Redesigning a minibinder for a DUF3768 protein

The target is a DUF3768 domain-containing protein from Alphaproteobacteria.

Target sequence: MSGRDENTRACNIQAENRAAQIAALNDAFRAGASSGTFAITQGVIALGRGAVVQIMERVQSFTAFYTDNDPYGERDFGAFEWLGQLIYWKIDYYDRQMWQGSPDPADPAVTTRVLTIMLASEY

Starting binder: MPKLRFEDEDDPKAFEENGVYTLEELAELFDELLSRVNSIILTFGGKKYLVEKDDDGDIVVRRLKIR

A model of the two together, with the target as the first chain:
Amino acid sequence: MSGRDENTRACNIQAENRAAQIAALNDAFRAGASSGTFAITQGVIALGRGAVVQIMERVQSFTAFYTDNDPYGERDFGAFEWLGQLIYWKIDYYDRQMWQGSPDPADPAVTTRVLTIMLASEY
Amino acid sequence: MPKLRFEDEDDPKAFEENGVYTLEELAELFDELLSRVNSIILTFGGKKYLVEKDDDGDIVVRRLKIR
């Protein structure tokens, strides 16, 4: 077993562990177990109060992650149909001041998460 | 019923004119959403708004100057 093969295997394990850490933070945030901000687009708001509440509930309970829609395992994006409307949601990682991207999305002390709910046409 | 307040006095009219909602309906929506999350960002009329509860439990809408 060469040192190069060991370095490649170690890098793969580190990448998988980091993605799992990010996914756990994303799950907790999306489900409402940690504090945070949801962003809702004008198109979603325009669907009506009942629609917004149901869509929010679907986002918070979303579990339909598969390899083809979550290839990096971060669980930071999803899509579902609501009464014929295709709804997307995604989590973006910002620094604490929200000036730019987070320096380390696996570290909540330096990250602000924003979950955006939008129509597919607004993506 | 929590009160809905806007930091910019012109914003209530923009929401009513463009919206599906009366201001009373907006207050009910925001109260329900804020029972699930700490804050909401809305995009509306090309602008972004931060919606949060204050210390008294009132719902405050602030326009964000960042797009």
């Amino acid at each position: 077993m060469s040192g190069r093969d060991e370095n490649t295997r170690a890098c793969n394990i580190q990448a998988e562990n980091r993605a799992a850490q990010i996914a756990a933070l994303n799950d907790a945030f999306r489900a409402g177990a940690s504090s945070g901000t949801f962003a809702i687009t004008q198109g979603v708001i325009a669907l009506g109060r009942g629609a917004v509440v149901q869509i929010m509930e679907r986002v918070q309970s979303f579990t339909a992650f598969y390899t083809d829609n979550d290839p990096y395992g971060e669980r930071d994006f999803g899509a579902f149909e609501w009464l014929g409307q295709l709804i997307y949601w995604k989590i973006d990682y910002y620094d604490r001041q929200m000036w730019q991207g987070s320096p380390d999305p696996a570290d909540p002390a330096v990250t602000t998460r924003v979950l955006t709910i939008m129509l597919a046409s607004e993506y | 019923m929590p009160k809905l307040r806007f930091e910019d006095e012109d914003d209530p009219k923009a929401f009513e004119e463009n919206g599906v909602y009366t201001l009373e309906e907006l207050a009910e929506l925001f109260d329900e959403l804020l029972s699930r999350v700490n804050s909401i960002i809305l995009t509306f009329g090309g602008k972004k708004y931060l919606v949060e509860k204050d210390d008294d439990g009132d719902i405050v809408v602030r326009r964000l100057k960042i797009r």

All structures and binding effects described here are computed predictions, not measurements.

Problem: With the starting binder as the reference, what does the loop change N38D do?

Solution: Predicted binding is unchanged. The asparagine rests against target S35, while aspartate only grazes target S35 and G36. The added charge brings no evident benefit, so the reference stays.

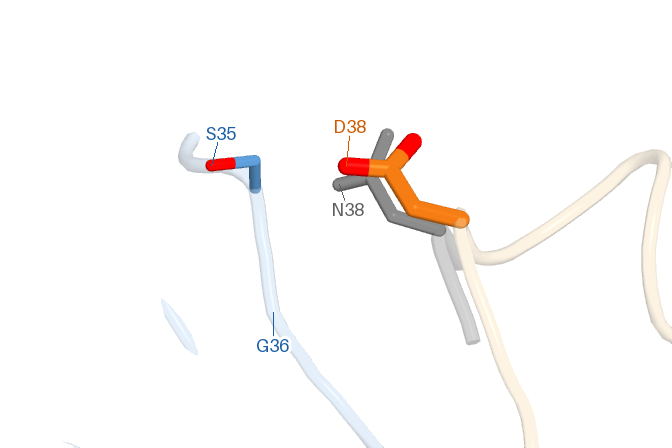
N38D near target S35 and G36, with the old side chain gray, the new one orange and target residues blue. Only one of the repeated predictions is pictured each time, with dashes for its possible hydrogen bonds; the text counts only contacts that most of the models share.

Problem: How does F44L, in the binder's second strand, fare?

Solution: Computed binding holds steady. Leucine lies against target Q42 as phenylalanine does, suggesting that this contact needs no aromatic ring.

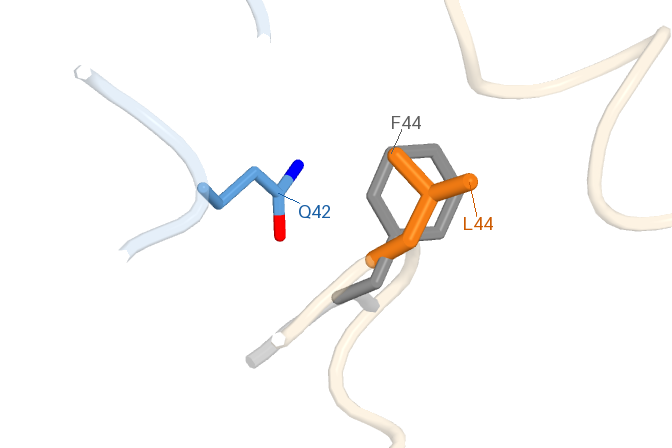
F44L beside target Q42.

Problem: What happens when G45S adds a side chain to the following loop?

Solution: Predicted binding stays level. The backbone hydrogen bond to target Q42 survives. Binder N18 gains a hydrogen bond to that glutamine and binder F44 meets target I45, but binder T43 loses its backbone bond to target I40.

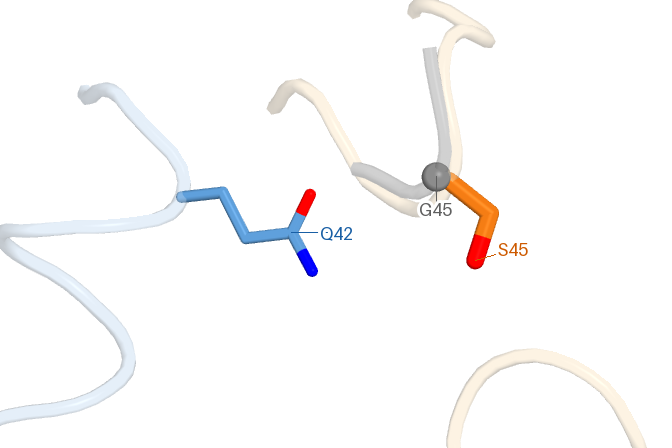
G45S beside target Q42.

Problem: What does E28Q+L29E do in the binder's second helix?

Solution: Predicted binding is weaker. Binder position 28 trades its salt bridge with target R49 for a hydrogen bond, and binder E32 loses its bridge to the same arginine. Glutamate at 29 only skims target R49 and V52, where leucine nestles. Lost charge pairing and lost hydrophobic packing could each contribute.

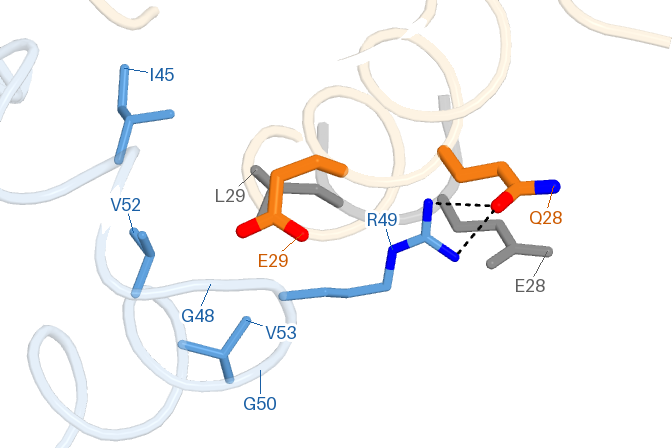
E28Q+L29E with target I45, R49, V52 and V53.

Problem: How does R36P, further along that helix, affect the design?

Solution: Computed binding goes down. A salt bridge with target E57 gives way to contact with target Q60. Proline lacks the backbone hydrogen a helix uses for bonding, so the cost may lie in helix geometry rather than charge.

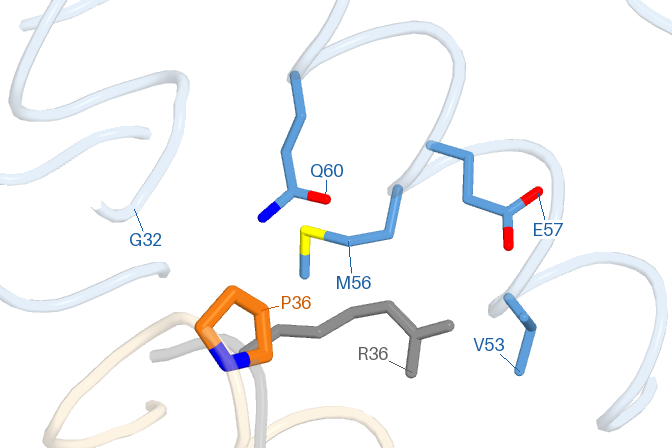
R36P with target M56, E57 and Q60.

Problem: What comes of shortening an acidic helix residue with E28D?

Solution: Predicted binding is unchanged. Aspartate keeps the charge but scarcely reaches target R49. This salt bridge appears dispensable, perhaps because binder E32 still pairs with the arginine.

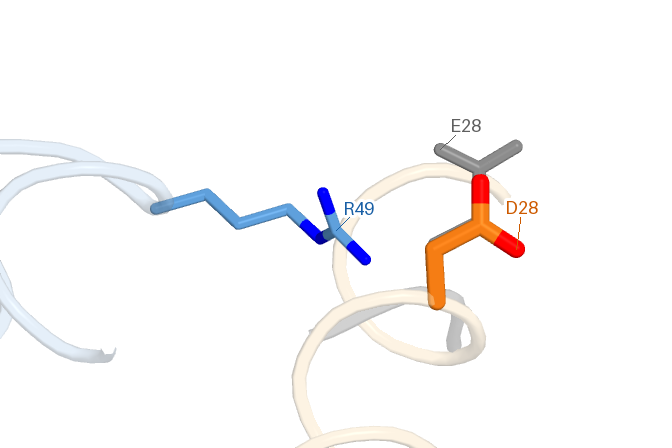
E28D near target R49.

Problem: What does S39W do in the second strand?

Solution: The variant is less likely to bind, by the model. Tryptophan spreads across target S35, G36 and T37 and keeps the backbone bond to target F38, but serine's hydrogen bond to target T37 disappears. A small polar side chain seems to suit this spot better.

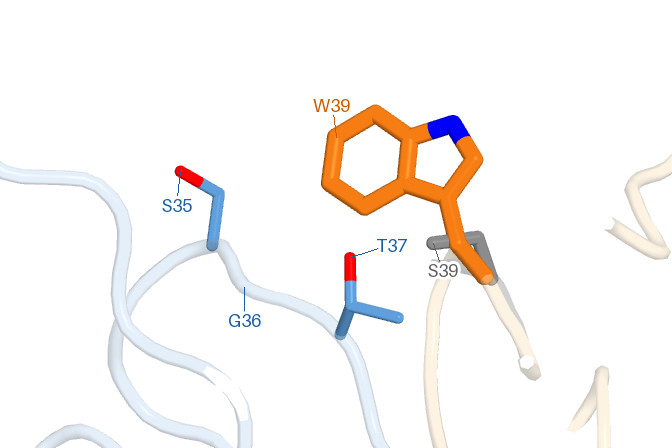
S39W with target S35, G36 and T37.

Problem: How does I41L+L42Y, in the middle of that strand, compare?

Solution: Computed binding is about the same. Leucine retains the backbone bonds to target F38 and I40, and tyrosine still meets target I45. Packing against target T37 passes from binder position 41 to S39. Binder T43 loses its backbone bonds to target I40 and Q42, with no apparent net cost.

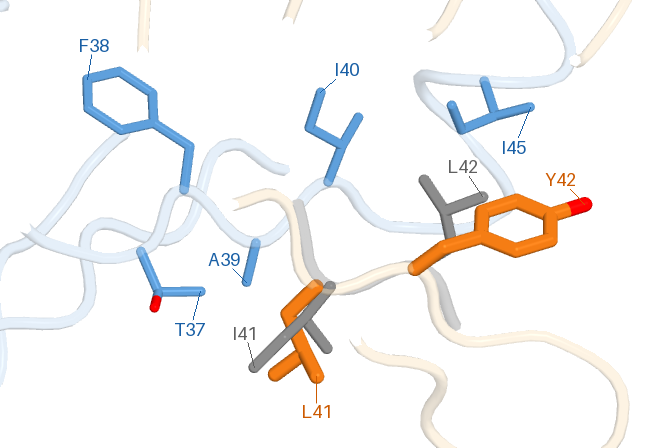
I41L+L42Y with target T37, F38, A39, I40 and I45.

Problem: What does N38T do in the loop before the strand?

Solution: Predicted binding holds level. Threonine stays against target S35 and adds hydrogen bonding to the backbone of target G36. Extra bonds need not pay off, possibly because they replace bonds to water.

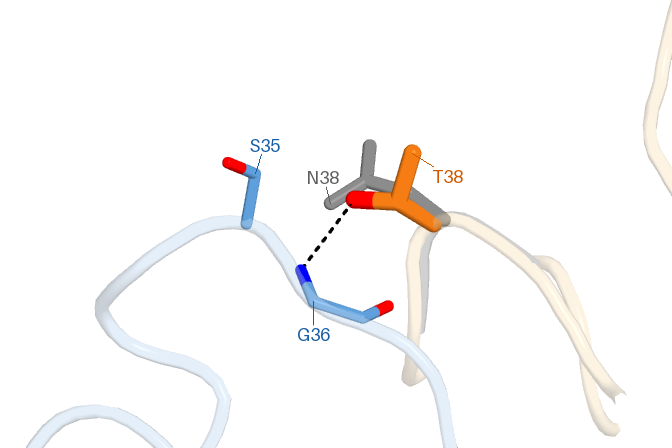
N38T near target S35 and G36.

Problem: What follows from Y21K, in an earlier binder loop?

Solution: Predicted binding is reduced. Tyrosine lies against target I45, G48 and R49 and hydrogen bonds to their backbone, whereas lysine finds no lasting contact. Binder T43 also loses its backbone bond to target Q42. The ring probably provides an anchor that a flexible, positive side chain near an arginine cannot.

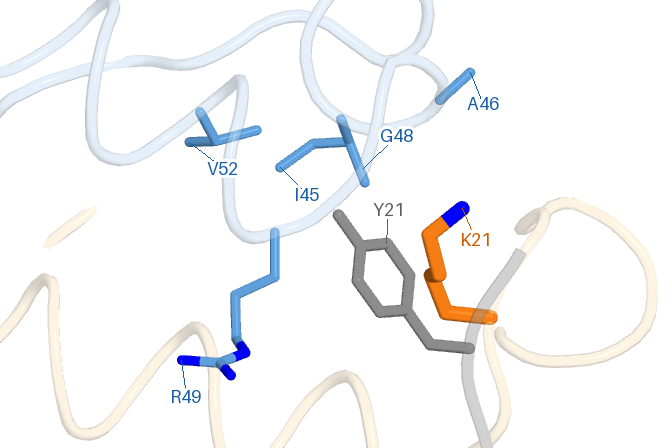
Y21K with target I45, G48 and R49.

Problem: What does adding a hydroxyl to the strand with F44Y do?

Solution: The model finds binding about as likely as before. The ring's contact shifts from target Q42 to I45. Together with F44L, this suggests a position tolerant of different large side chains.

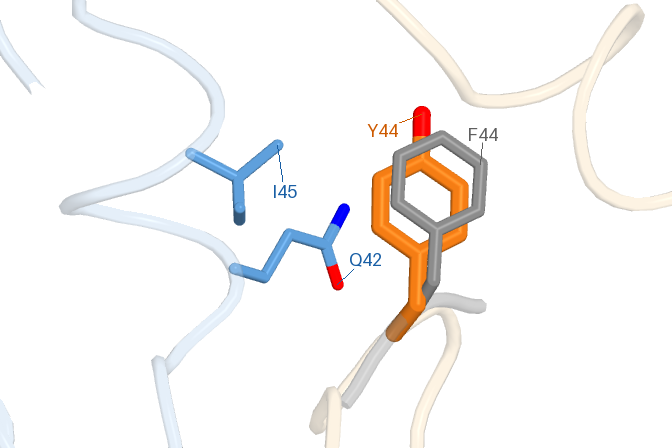
F44Y with target Q42 and I45.

Problem: How does V37L, just after the second helix, fare?

Solution: Predicted binding is unchanged. Leucine keeps contact with target F38 and also reaches target M56. Meanwhile, binder N38 leaves target S35 and binder S39 loses its backbone bond to target F38, so gains and losses may cancel.

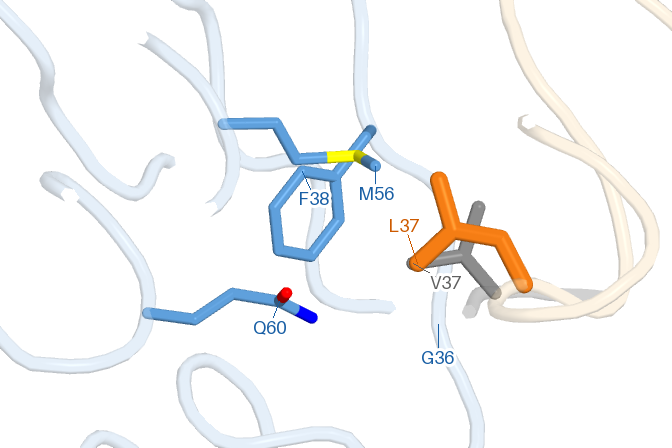
V37L with target F38 and M56.

Problem: What does N38D+L42V do across the loop and strand?

Solution: Predicted binding is improved, and this variant becomes the reference. Aspartate only brushes target S35 and G36, valine keeps leucine's contact with target I45, and binder I40 loses contact with target I40. These contacts do not explain the gain. N38D alone is neutral, which points to L42V or the combination, but L42V is not tested alone.

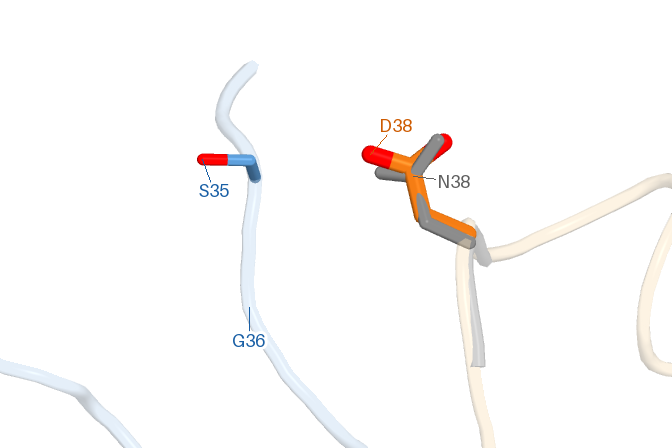
N38D near target S35 and G36.

Problem: What happens when T43G removes a strand side chain?

Solution: Computed binding stays about level with the new reference. Glycine preserves the backbone hydrogen bond to target I40, an interaction that requires no side chain. Threonine is retained.

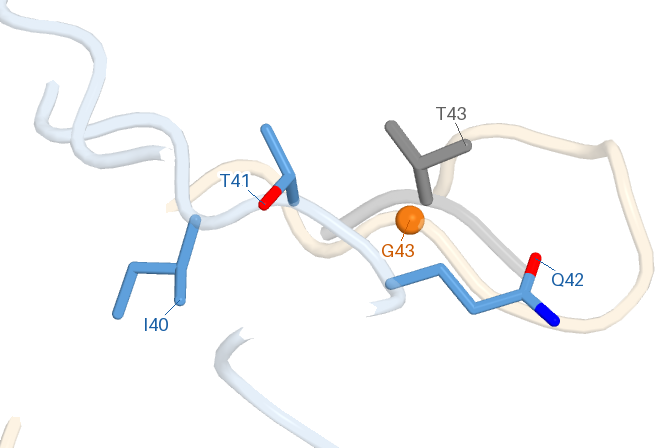
T43G with target I40, T41 and Q42.

Problem: How does the loop change V37A compare?

Solution: Computed binding goes up, and V37A joins the reference. Alanine still touches target F38. Binder L33 gains contact with target M56, while binder R36 meets target F38 and hydrogen bonds to target Q60. Since leucine here brings no gain, the smaller residue may help by letting the helix settle against the target.

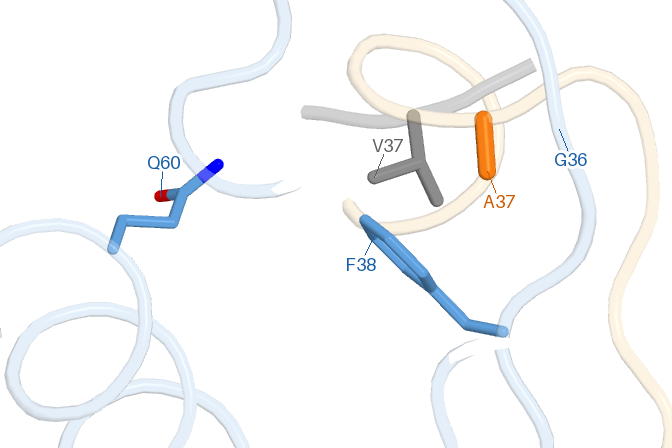
V37A with target G36, F38 and Q60.

Problem: What does I40M do in the binder's strand?

Solution: Predicted binding is weaker. Methionine keeps contact with target F38 and adds target I40, but binder R36 loses its hold on target F38. The longer side chain may disturb neighboring packing, or support the strand less well than branched isoleucine.

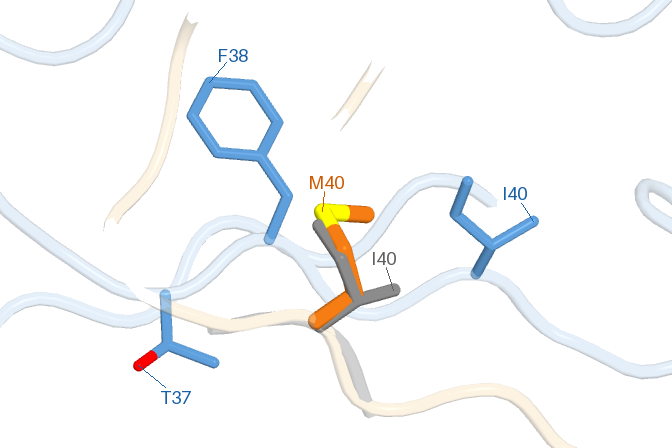
I40M with target T37, F38 and I40.

Problem: How does L29M+T43L, spanning helix and strand, fare?

Solution: By the model, this variant is less likely to bind. Methionine reaches target I45 as well as R49 and V52. Leucine keeps threonine's backbone bonds but stops packing against target Q42. Despite some new contacts elsewhere, binder G46 loses its hydrogen bond to target Q42 and binder R36 leaves target F38. Neither change can be blamed alone.

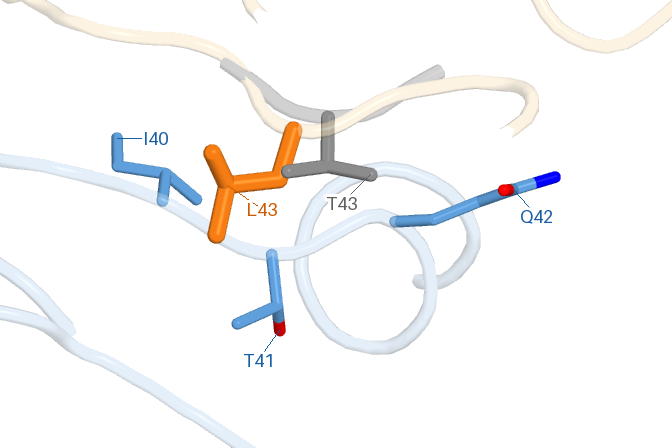
T43L with target I40, T41 and Q42.

Problem: What does L33G do within the second helix?

Solution: Predicted binding is unchanged. Leucine sits against target I40 and M56, while glycine hardly reaches target F38 and M56. Binder I40 gains contact with target I40, and binder T43 loses its backbone bond to target Q42. The contacts leave this tolerance unexplained, and leucine stays.

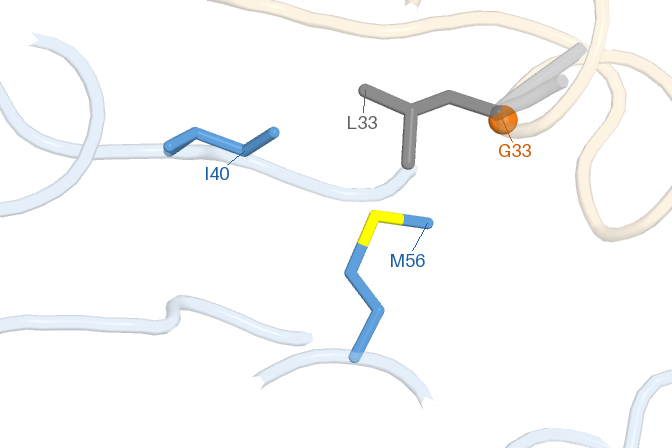
L33G with target I40 and M56.

Problem: What comes of R36L at the end of that helix?

Solution: Predicted binding is stronger, making this variant the reference. Leucine keeps arginine's packing against target F38 and Q60 and adds target G32. The hydrogen bond to target Q60 goes, as does binder T43's backbone bond to target Q42. Leucine plausibly suits the nonpolar surface around target F38 and, unlike proline, fits comfortably in a helix.

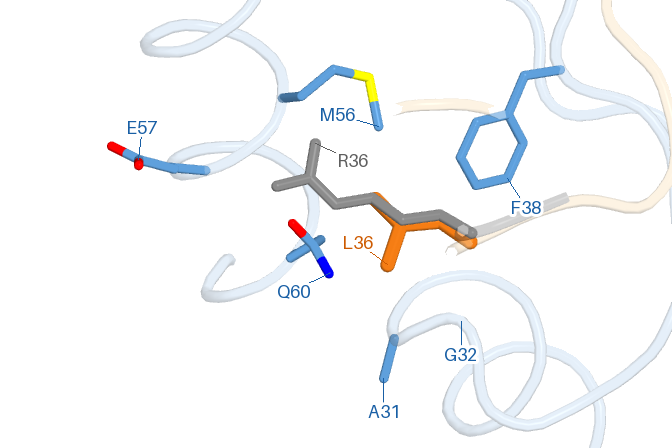
R36L with target G32, F38, M56 and Q60.

The best design overall carries R36L+V37A+N38D+L42V, and its predicted binding is far stronger than the starting binder's.

Final binder: MPKLRFEDEDDPKAFEENGVYTLEELAELFDELLSLADSIIVTFGGKKYLVEKDDDGDIVVRRLKIR

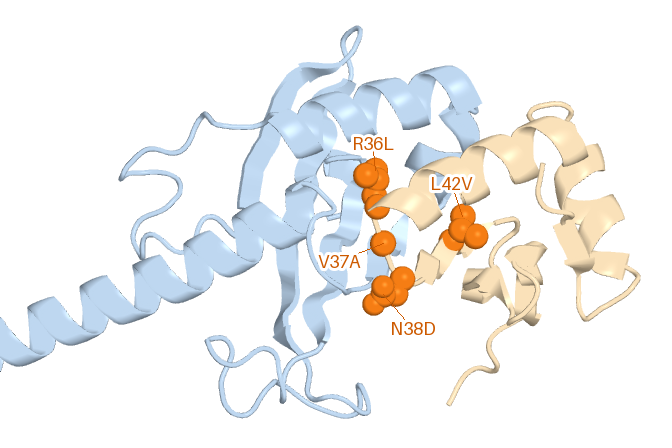
The final complex, with the target pale blue, the binder pale orange and side chains that differ from the start as orange spheres.

The predictions favor a binder strand that pairs with the backbone of target F38 and I40 through binder positions 39, 41 and 43. They prefer small, polar serine at 39 for target T37, isoleucine at 40, and nonpolar packing from 42 against target I45. Around target F38, they favor leucine at binder position 36 followed by a small alanine. Near target R49, they favor keeping binder Y21, hydrophobic L29 and an acidic partner such as E32.

Binder positions 33, 38 and 44 tolerate the substitutions tried. The changes to avoid, by the model, are lysine at 21, proline at 36, tryptophan at 39, methionine at 40, and the pairs E28Q+L29E and L29M+T43L.